# Designing a nanobody against a bacterial four-helix bundle

The surface this nanobody covers is made of helices and adjoining loops of a bacterial four-helix bundle protein, and it mixes charged, polar and hydrophobic side chains. All structures and effects described here come from computer prediction, with nothing measured in the laboratory.

Target: MPPYDITERTFEFAVQIVDLCVRRGERPGAPRRISDQLLKAGTSIGANVEEGQAGQSRADFISKNAIALKEARETAYWLRLLKRTLLVGSSEVETLLAEAEELKRILGAIVCRAKENA

Starting nanobody: QVQLQESGGGLVQAGGSLRLSCAASERTDIIMSMGWFRQGPGKEREFAAAIRWRDGSTYYADSVKGRFTISRDNDKNTVYLQMNSLKPDDTAVYYCAANFWAGSDGEMREEYVDYWGQGTQVTVSS

Backbone model:
């Protein structure tokens, strides 16, 4: 297996977010609207990580990963909301929430360490 | 927390070869490039070689091109520096380096290195 990097990890997370939002957003109203927000935030994590790697400066790298961190925090918020309001004990939501929390920790460490070296 | 552990340094005669290894521990998913710097006696630390994690692209300082080869073992998160045709001027402490950002051109810049190894001595005798 090739080693995973943060870009691959956040892309896989985005795939799982899309899968969840498609299944849970079919009903109009609150389910759809929450799913739309979760979809936007959850897929934006990886998009910003990719933009940071393609950037032309260290400052741009730091800025994009800081945005990814904000998106990871928002994603965790929406997943907690879904956990509370949709299905008790949904293992899929629990698994994604655990990953979102880990992505917050990882991106926080990257931003903090990169700022120390800038 | 990433830790880099170098091995393979030592004493070698001019014209000889050595292979350095650097293993990255914990949180290797945040590393986007790895490479080697070296610092000879009385000199500033200088870039030697780097490999970009995503596509395997390699980059070399002019002073080592054609003689040094950087490679990786994806399964173990280890990079290697194969040093051939060694010269006394290659005598240095060789430092493993890792970076969260590969840069637009793929070279590592010392000021952007996120993690350093402790260094391993390579001594090339006449």
């Amino acid at each position: 297996m090739p080693p995973y990097d943060i870009t691959e990890r956040t892309f896989e997370f985005a795939v799982q977010i899309v899968d969840l939002c498609v299944r849970r957003g079919e009903r109009p109203g609150a389910p759809r609207r929450i799913s739309d927000q979760l979809l936007k935030a959850g897929t934006s994590i990886g998009a910003n990580v990719e933009e940071g790697q393609a950037g032309q400066s260290r400052a741009d790298f730091i800025s994009k990963n800081a945005i990814a961190l904000k998106e990871a925090r928002e994603t965790a918020y929406w997943l907690r909301l879904l956990k509370r309001t949709l299905l008790v004990g949904s293992s899929e939501v629990e698994t994604l929430l655990a990953e979102a929390e880990e992505l917050k920790r990882i991106l926080g460490a990257i931003v903090c360490r990169a700022k120390e070296n800038a | 927390q990433v830790q880099l552990q170098e091995s393979g340094g030592g004493l070698v005669q001019a014209g000889g070869s050595l292979r350095l290894s650097c293993a990255a521990s914990e949180r290797t998913d945040i590393i986007m490039s790895m490479g080697w710097f070296r610092q000879g006696p009385g000199k500033e630390r200088e870039f030697a070689a780097a490999i970009r994690w995503r596509d395997g692209s390699t980059y070399y300082a002019d002073s080592v091109k054609g003689r040094f080869t950087i490679s990786r073992d994806n399964d173990k998160n280890t990079v290697y520096l194969q040093m051939n045709s060694l010269k006394p001027d290659d005598t240095a402490v060789y430092y493993c380096a890792a970076n969260f950002w590969a840069g637009s051109d793929g070279e590592m810049r010392e000021e952007y290195v996120d993690y350093w190894g402790q260094g391993t001595q390579v001594t090339v005798s006449s």

Numbering runs sequentially along each chain, without an antibody scheme. Every replacement is in the nanobody, whose binding loops are CDR1, CDR2 and CDR3. Each variant is built on and compared with the baseline, the best design so far.

## Variant 1

Problem: Does changing isoleucine 31 to alanine, in CDR1, leave binding intact?

Solution: No, it is predicted to impair binding. Ile31 only grazes the target's Asp5, yet the alanine variant has no reliable pose. So small a contact hardly explains the loss; the isoleucine may support its own loop. Ile31 stays.

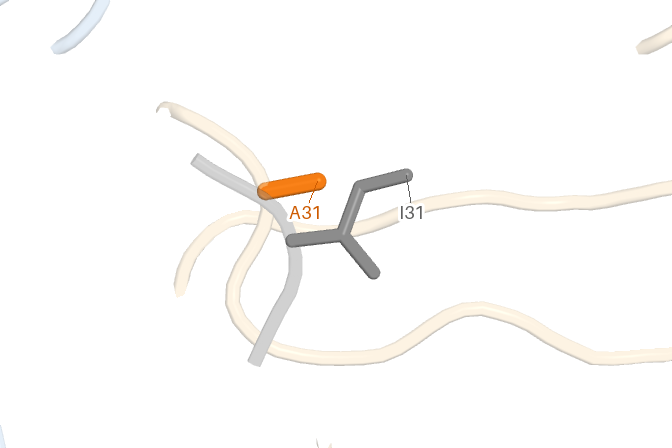
Isoleucine 31 to alanine, with the old side chain gray and the new one orange; target residues, blue in these close-ups, are too distant to appear here. The close-ups each come from a single predicted structure, whose polar contacts are dashed; the text goes by what most predictions agree on, which may be fewer bonds.

## Variant 2

Problem: Say plainly whether arginine 54 to tyrosine, in CDR2, helps or harms binding.

Solution: It harms predicted binding. Arg54 forms a salt bridge with the target's Glu50, while the tyrosine variant cannot be placed with confidence. A neutral ring cannot supply that charge pairing, which may explain the loss. Arg54 stays.

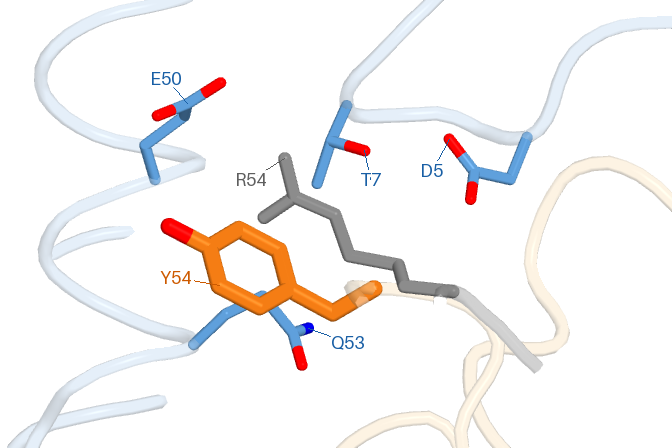
Arginine 54 to tyrosine, near the target's Asp5, Thr7, Glu50 and Gln53.

## Variant 3

Problem: Is binding gained or reduced with alanine 102 to glutamine plus aspartate 114 to serine, both in CDR3?

Solution: Reduced, by prediction. Ala102 barely reaches the target's Gln53, whereas Asp114 makes a salt bridge with the target's Arg58 and hydrogen bonds to its Arg113 and Asn117. The variant's pose is uncertain. Losing the charge is a plausible cause, but the two effects cannot be separated. Neither replacement is kept.

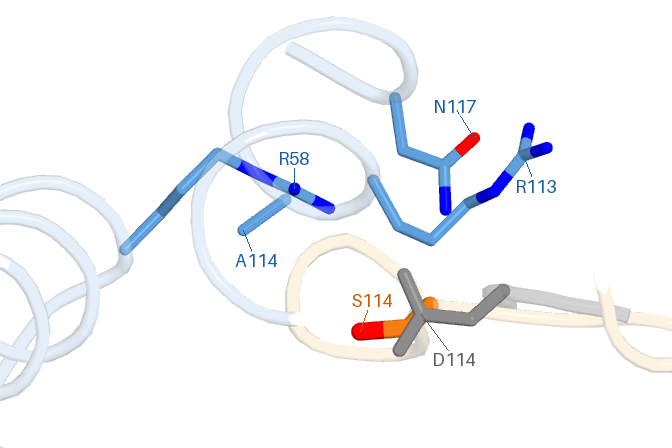
Aspartate 114 to serine, with the target's Arg58, Arg113, Ala114 and Asn117.

## Variant 4

Problem: What is your verdict on arginine 27 to serine, in CDR1: a help, a hindrance or neither?

Solution: Neither, really, in the prediction. Arg27 pairs with the target's Glu102 but also lies near its positive Arg105, so removing attraction and repulsion together may roughly cancel. This reading is tentative because the serine variant lacks a dependable pose. Arg27 stays.

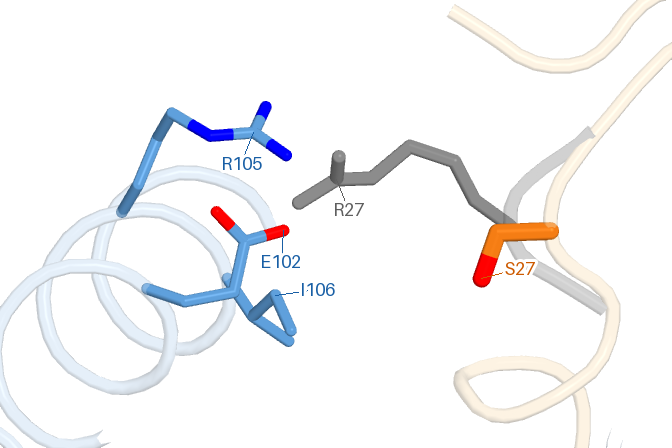
Arginine 27 to serine, beside the target's Glu102, Arg105 and Ile106.

## Variant 5

Problem: Does binding survive phenylalanine 100 to valine plus tyrosine 115 to leucine, both in CDR3?

Solution: No, the pair is expected to impair it. Phe100 packs against the target's Phe61, Ile110 and Arg113, and its backbone hydrogen bonds to the target's Gln53. Tyr115 also rests on that arginine. With both rings gone, no convincing pose emerges. Smaller side chains may cover this surface poorly, though this variant alone cannot apportion blame. The baseline stands.

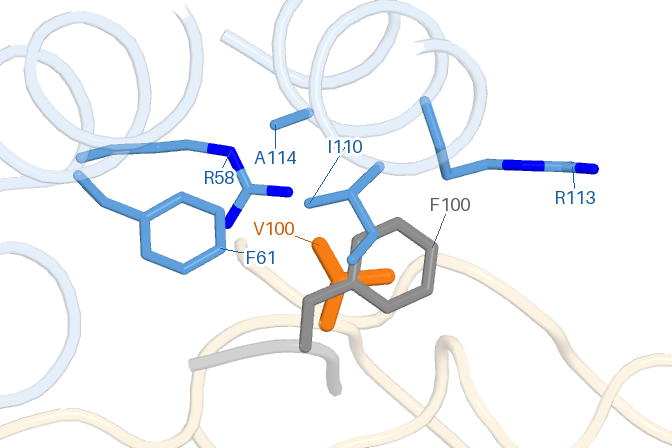
Phenylalanine 100 to valine, facing the target's Phe61, Ile110 and Arg113.

## Variant 6

Problem: Does tyrosine 115 to leucine, on its own, help or harm?

Solution: Neither; predicted binding is about the same. Leucine still packs on the target's Arg113, although the nanobody's Asp114 loses its hydrogen bond to the target's Asn117. This points to Val100, alone or in combination, as the trouble in variant 5. Tyr115 stays.

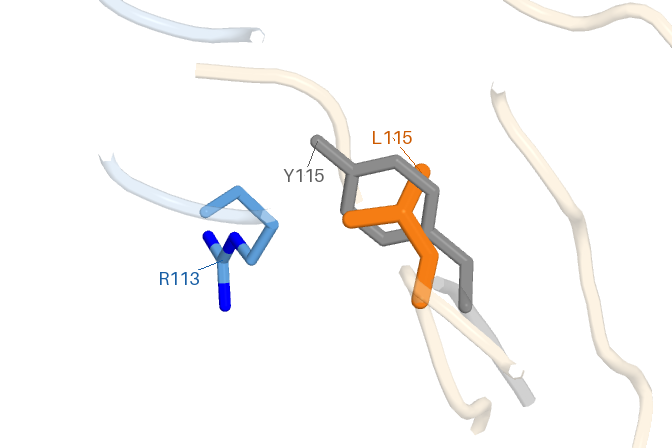
Tyrosine 115 to leucine, against the target's Arg113.

## Variant 7

Problem: Is binding gained or reduced with tryptophan 101 to glutamine plus tyrosine 112 to asparagine, both in CDR3?

Solution: Gained, according to the model. Trp101 packs on the target's Gln53, Gln56, Ser57, Arg58 and Phe61 and hydrogen bonds to the Gln53 backbone. Gln101 packs on only Gln53 and Phe61 but hydrogen bonds to the target backbone at Gly52, Gln53 and Gly55. A flexible amide may suit this exposed backbone better than a bulky ring.

Tyr112 packs on the target's Arg58 and makes a backbone hydrogen bond to it, whereas Asn112 scarcely meets it. The nanobody's Asp114 also loses a hydrogen bond to the target's Asn117. Neither replacement can be credited alone, and both enter the baseline.

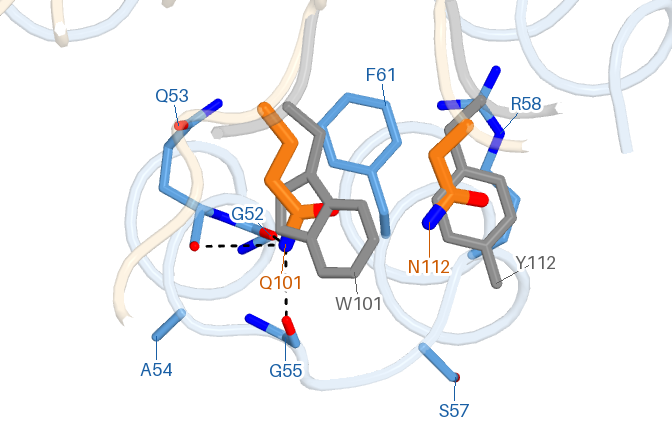
Tryptophan 101 to glutamine and tyrosine 112 to asparagine, with the target's Gly52, Gln53, Gly55, Arg58 and Phe61.

## Variant 8

Problem: How would you judge aspartate 29 to phenylalanine, in CDR1: help, hindrance or neither?

Solution: A predicted help. Asp29 forms a salt bridge with the target's Arg9. Phe29 gives this up and packs on the target's Asp5, Ile6, Arg9 and Ile106, preserving the backbone-to-backbone hydrogen bond with Ile6. Covering this partly hydrophobic patch seems worth more than the charge pair. Phe29 is carried forward.

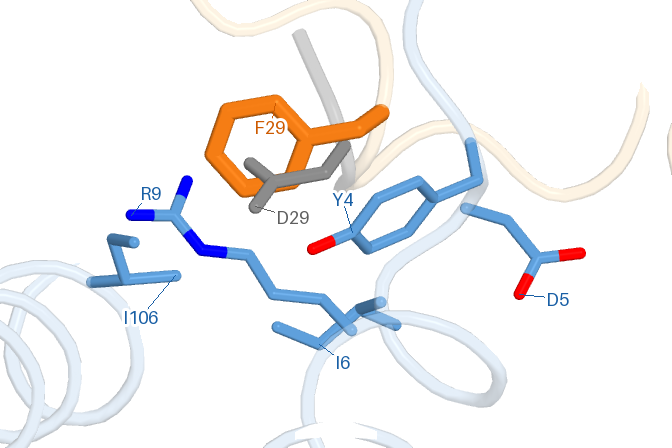
Aspartate 29 to phenylalanine, among the target's Tyr4, Asp5, Ile6, Arg9 and Ile106.

## Variant 9

Problem: Does phenylalanine 100 to asparagine leave binding intact?

Solution: No, it severely impairs predicted binding. In this baseline Phe100 packs on the target's Phe61, Ile110, Arg113 and Ala114, while the asparagine variant has no trustworthy pose. A small polar amide is probably a poor match for this largely nonpolar patch. Phe100 stays.

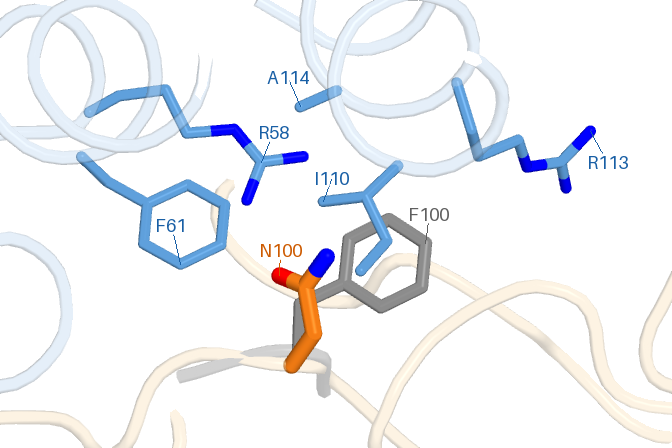
Phenylalanine 100 to asparagine, overlaid on the earlier design's pose near the target's Phe61, Ile110, Arg113 and Ala114.

## Variant 10

Problem: In plain terms, does aspartate 114 to glutamine help or harm?

Solution: It harms modelled binding greatly. Asp114 has its salt bridge with the target's Arg58 and backbone hydrogen bonds to the target's Arg113 and Asn117. The glutamine variant cannot be positioned reliably. Glutamine is longer and, like the serine in variant 3, uncharged, suggesting that a short acidic side chain matters here. Asp114 stays.

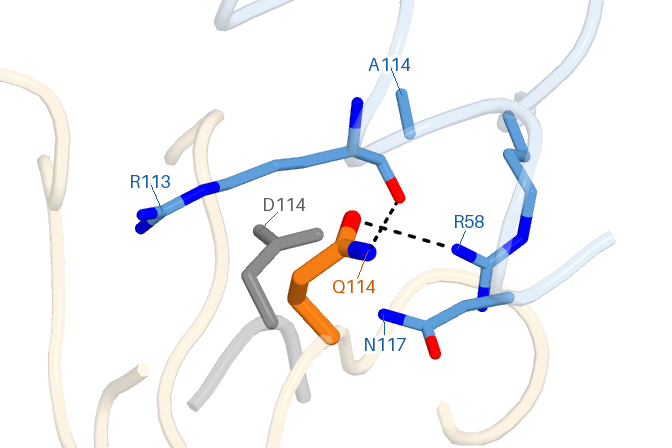
Aspartate 114 to glutamine, with the target's Arg58, Arg113, Ala114 and Asn117.

## Variant 11

Problem: Is binding gained or reduced with valine 113 to tyrosine, in CDR3?

Solution: Sharply reduced, the model predicts. The nanobody's Val113 only brushes the target's Asn117, and the tyrosine variant's placement is uncertain. Contacts do not explain this, although a large ring might disturb the loop beside Asp114. Val113 stays.

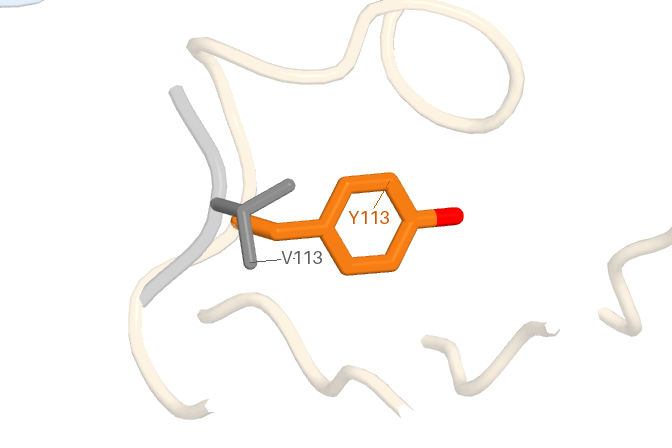
Valine 113 to tyrosine, with no target residue near enough to draw.

## Variant 12

Problem: Your verdict on phenylalanine 100 to isoleucine: help, hindrance or neither?

Solution: Neither, as computed. Ile100 keeps the backbone hydrogen bond to the target's Gln53 and packs on its Phe61, Arg113 and Ala114, but no longer on Ile110. Elsewhere, the nanobody's Asn74 gains packing on the target's Tyr4, and Phe29 loses packing on the target's Ile6.

Given the asparagine and valine results, this position appears to need hydrophobic bulk, though not necessarily a ring. Phe100 stays.

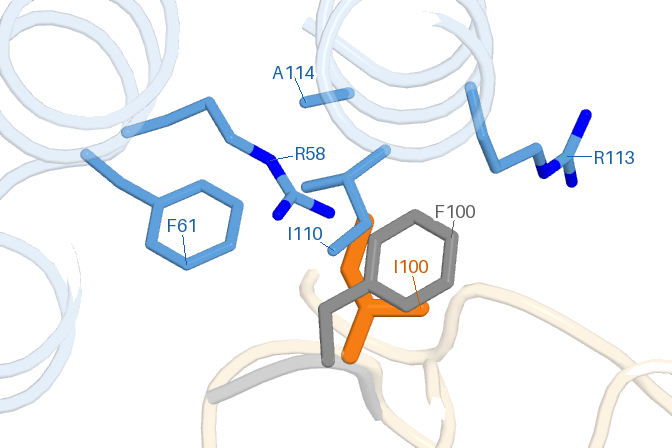
Phenylalanine 100 to isoleucine, facing the target's Phe61, Ile110, Arg113 and Ala114.

## Variant 13

Problem: Does arginine 54 to asparagine leave binding intact?

Solution: No, predicted binding suffers. The salt bridge to the target's Glu50 disappears, and Asn54 only skims the target's Tyr4 and Asp5. The nanobody's Phe29 also stops packing on the target's Ile6. Both neutral replacements at position 54 fare worse, suggesting that arginine's charge and reach matter. Arg54 stays.

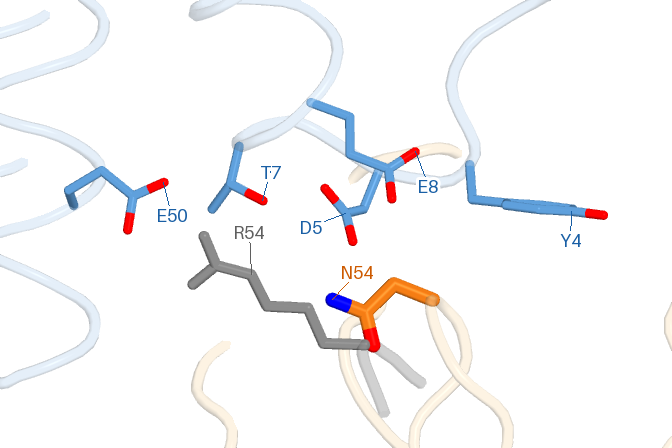
Arginine 54 to asparagine, near the target's Tyr4, Asp5, Thr7 and Glu50.

## Variant 14

Problem: Put simply, does tyrosine 115 to phenylalanine help or harm?

Solution: It helps predicted binding. Both rings pack on the target's Arg113, and the nanobody's Arg54 gains packing on the target's Thr7. The hydroxyl seems dispensable, consistent with leucine being tolerated, but the contacts do not clearly explain the gain. Phe115 joins the baseline.

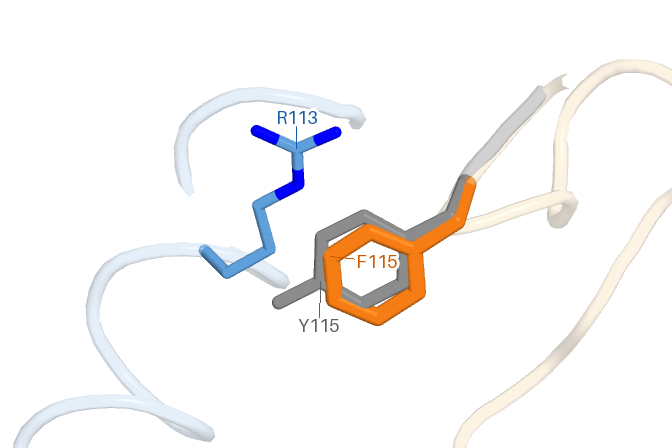
Tyrosine 115 to phenylalanine, against the target's Arg113.

## Variant 15

Problem: Is binding gained or reduced with asparagine 99 to serine, in CDR3?

Solution: A gain is predicted. Neither residue makes a lasting target contact. Nearby, the nanobody's Gln101 trades its hydrogen bonds to the target backbone at Gly52 and Gln53 for one to the target's Arg58. Arg54 also loses its packing on the target's Thr7. The effect is probably indirect, perhaps through the shape of CDR3. Ser99 is kept.

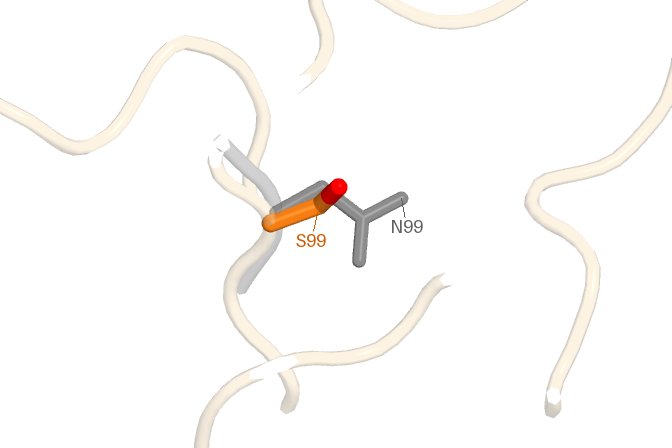
Asparagine 99 to serine, with no target residue within drawing range.

## Variant 16

Problem: Is phenylalanine 29 to methionine plus phenylalanine 115 to alanine a help, a hindrance or neither?

Solution: A large hindrance to predicted binding. Phe29 packs on the target's Tyr4, Asp5, Ile6 and Ile106, and Phe115 on the target's Arg113. The variant has no credible pose. Flexible methionine may fit less well than a ring, and alanine has little reach, but their effects are not separated. Both phenylalanines stay.

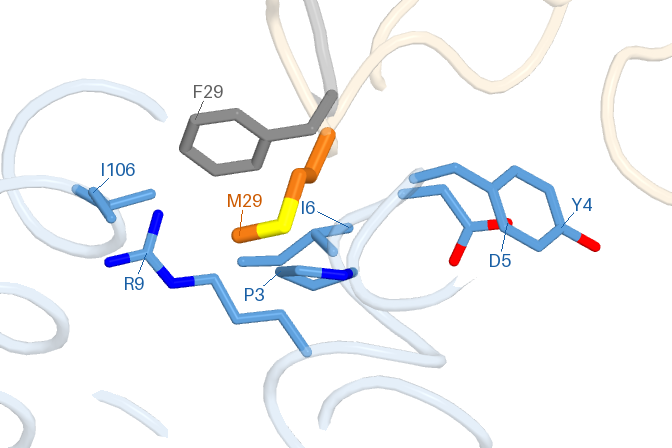
Phenylalanine 29 to methionine, overlaid on the earlier design's pose near the target's Tyr4, Asp5, Ile6 and Ile106.

## The best design

Variant 15 is the best overall, carrying Phe29, Ser99, Gln101, Asn112 and Phe115. Its predicted binding is far better than the starting nanobody's, and its interface is modelled with confidence.

Final nanobody: QVQLQESGGGLVQAGGSLRLSCAASERTFIIMSMGWFRQGPGKEREFAAAIRWRDGSTYYADSVKGRFTISRDNDKNTVYLQMNSLKPDDTAVYYCAASFQAGSDGEMREENVDFWGQGTQVTVSS

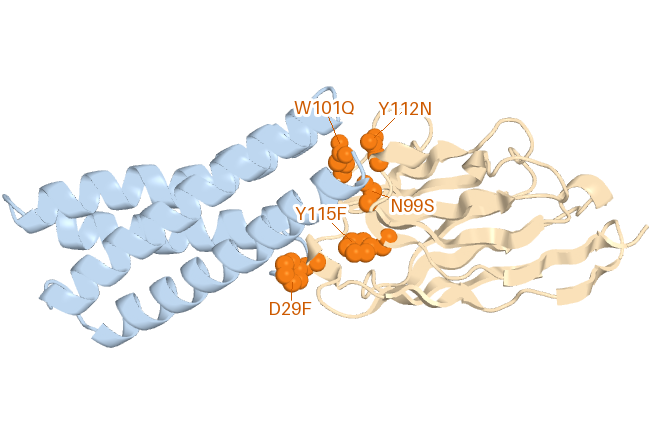
The final complex, with the target pale blue, the nanobody pale orange and side chains that differ from the start as orange spheres.

## What this target wants

The predictions favor hydrophobic side chains at three nanobody positions. Phe29 covers the patch around the target's Ile6 and Ile106. Phenylalanine or isoleucine at 100 meets the target's Phe61, Arg113 and Ala114, and Phe115 rests on the same arginine.

They also favor two charge pairs: the nanobody's Arg54 with the target's Glu50, and its Asp114 with the target's Arg58. Arg27's salt bridge appears less important. Polar Gln101, which hydrogen bonds to the target's Arg58, is favored in combination with Asn112, and Ser99 seems to help indirectly.

The predictions argue against neutral replacements at nanobody positions 54 and 114, a small or polar residue at 100, and swapping Phe29 and Phe115 together for methionine and alanine. They also discourage shrinking Ile31 or enlarging Val113, even though both have little contact with the target.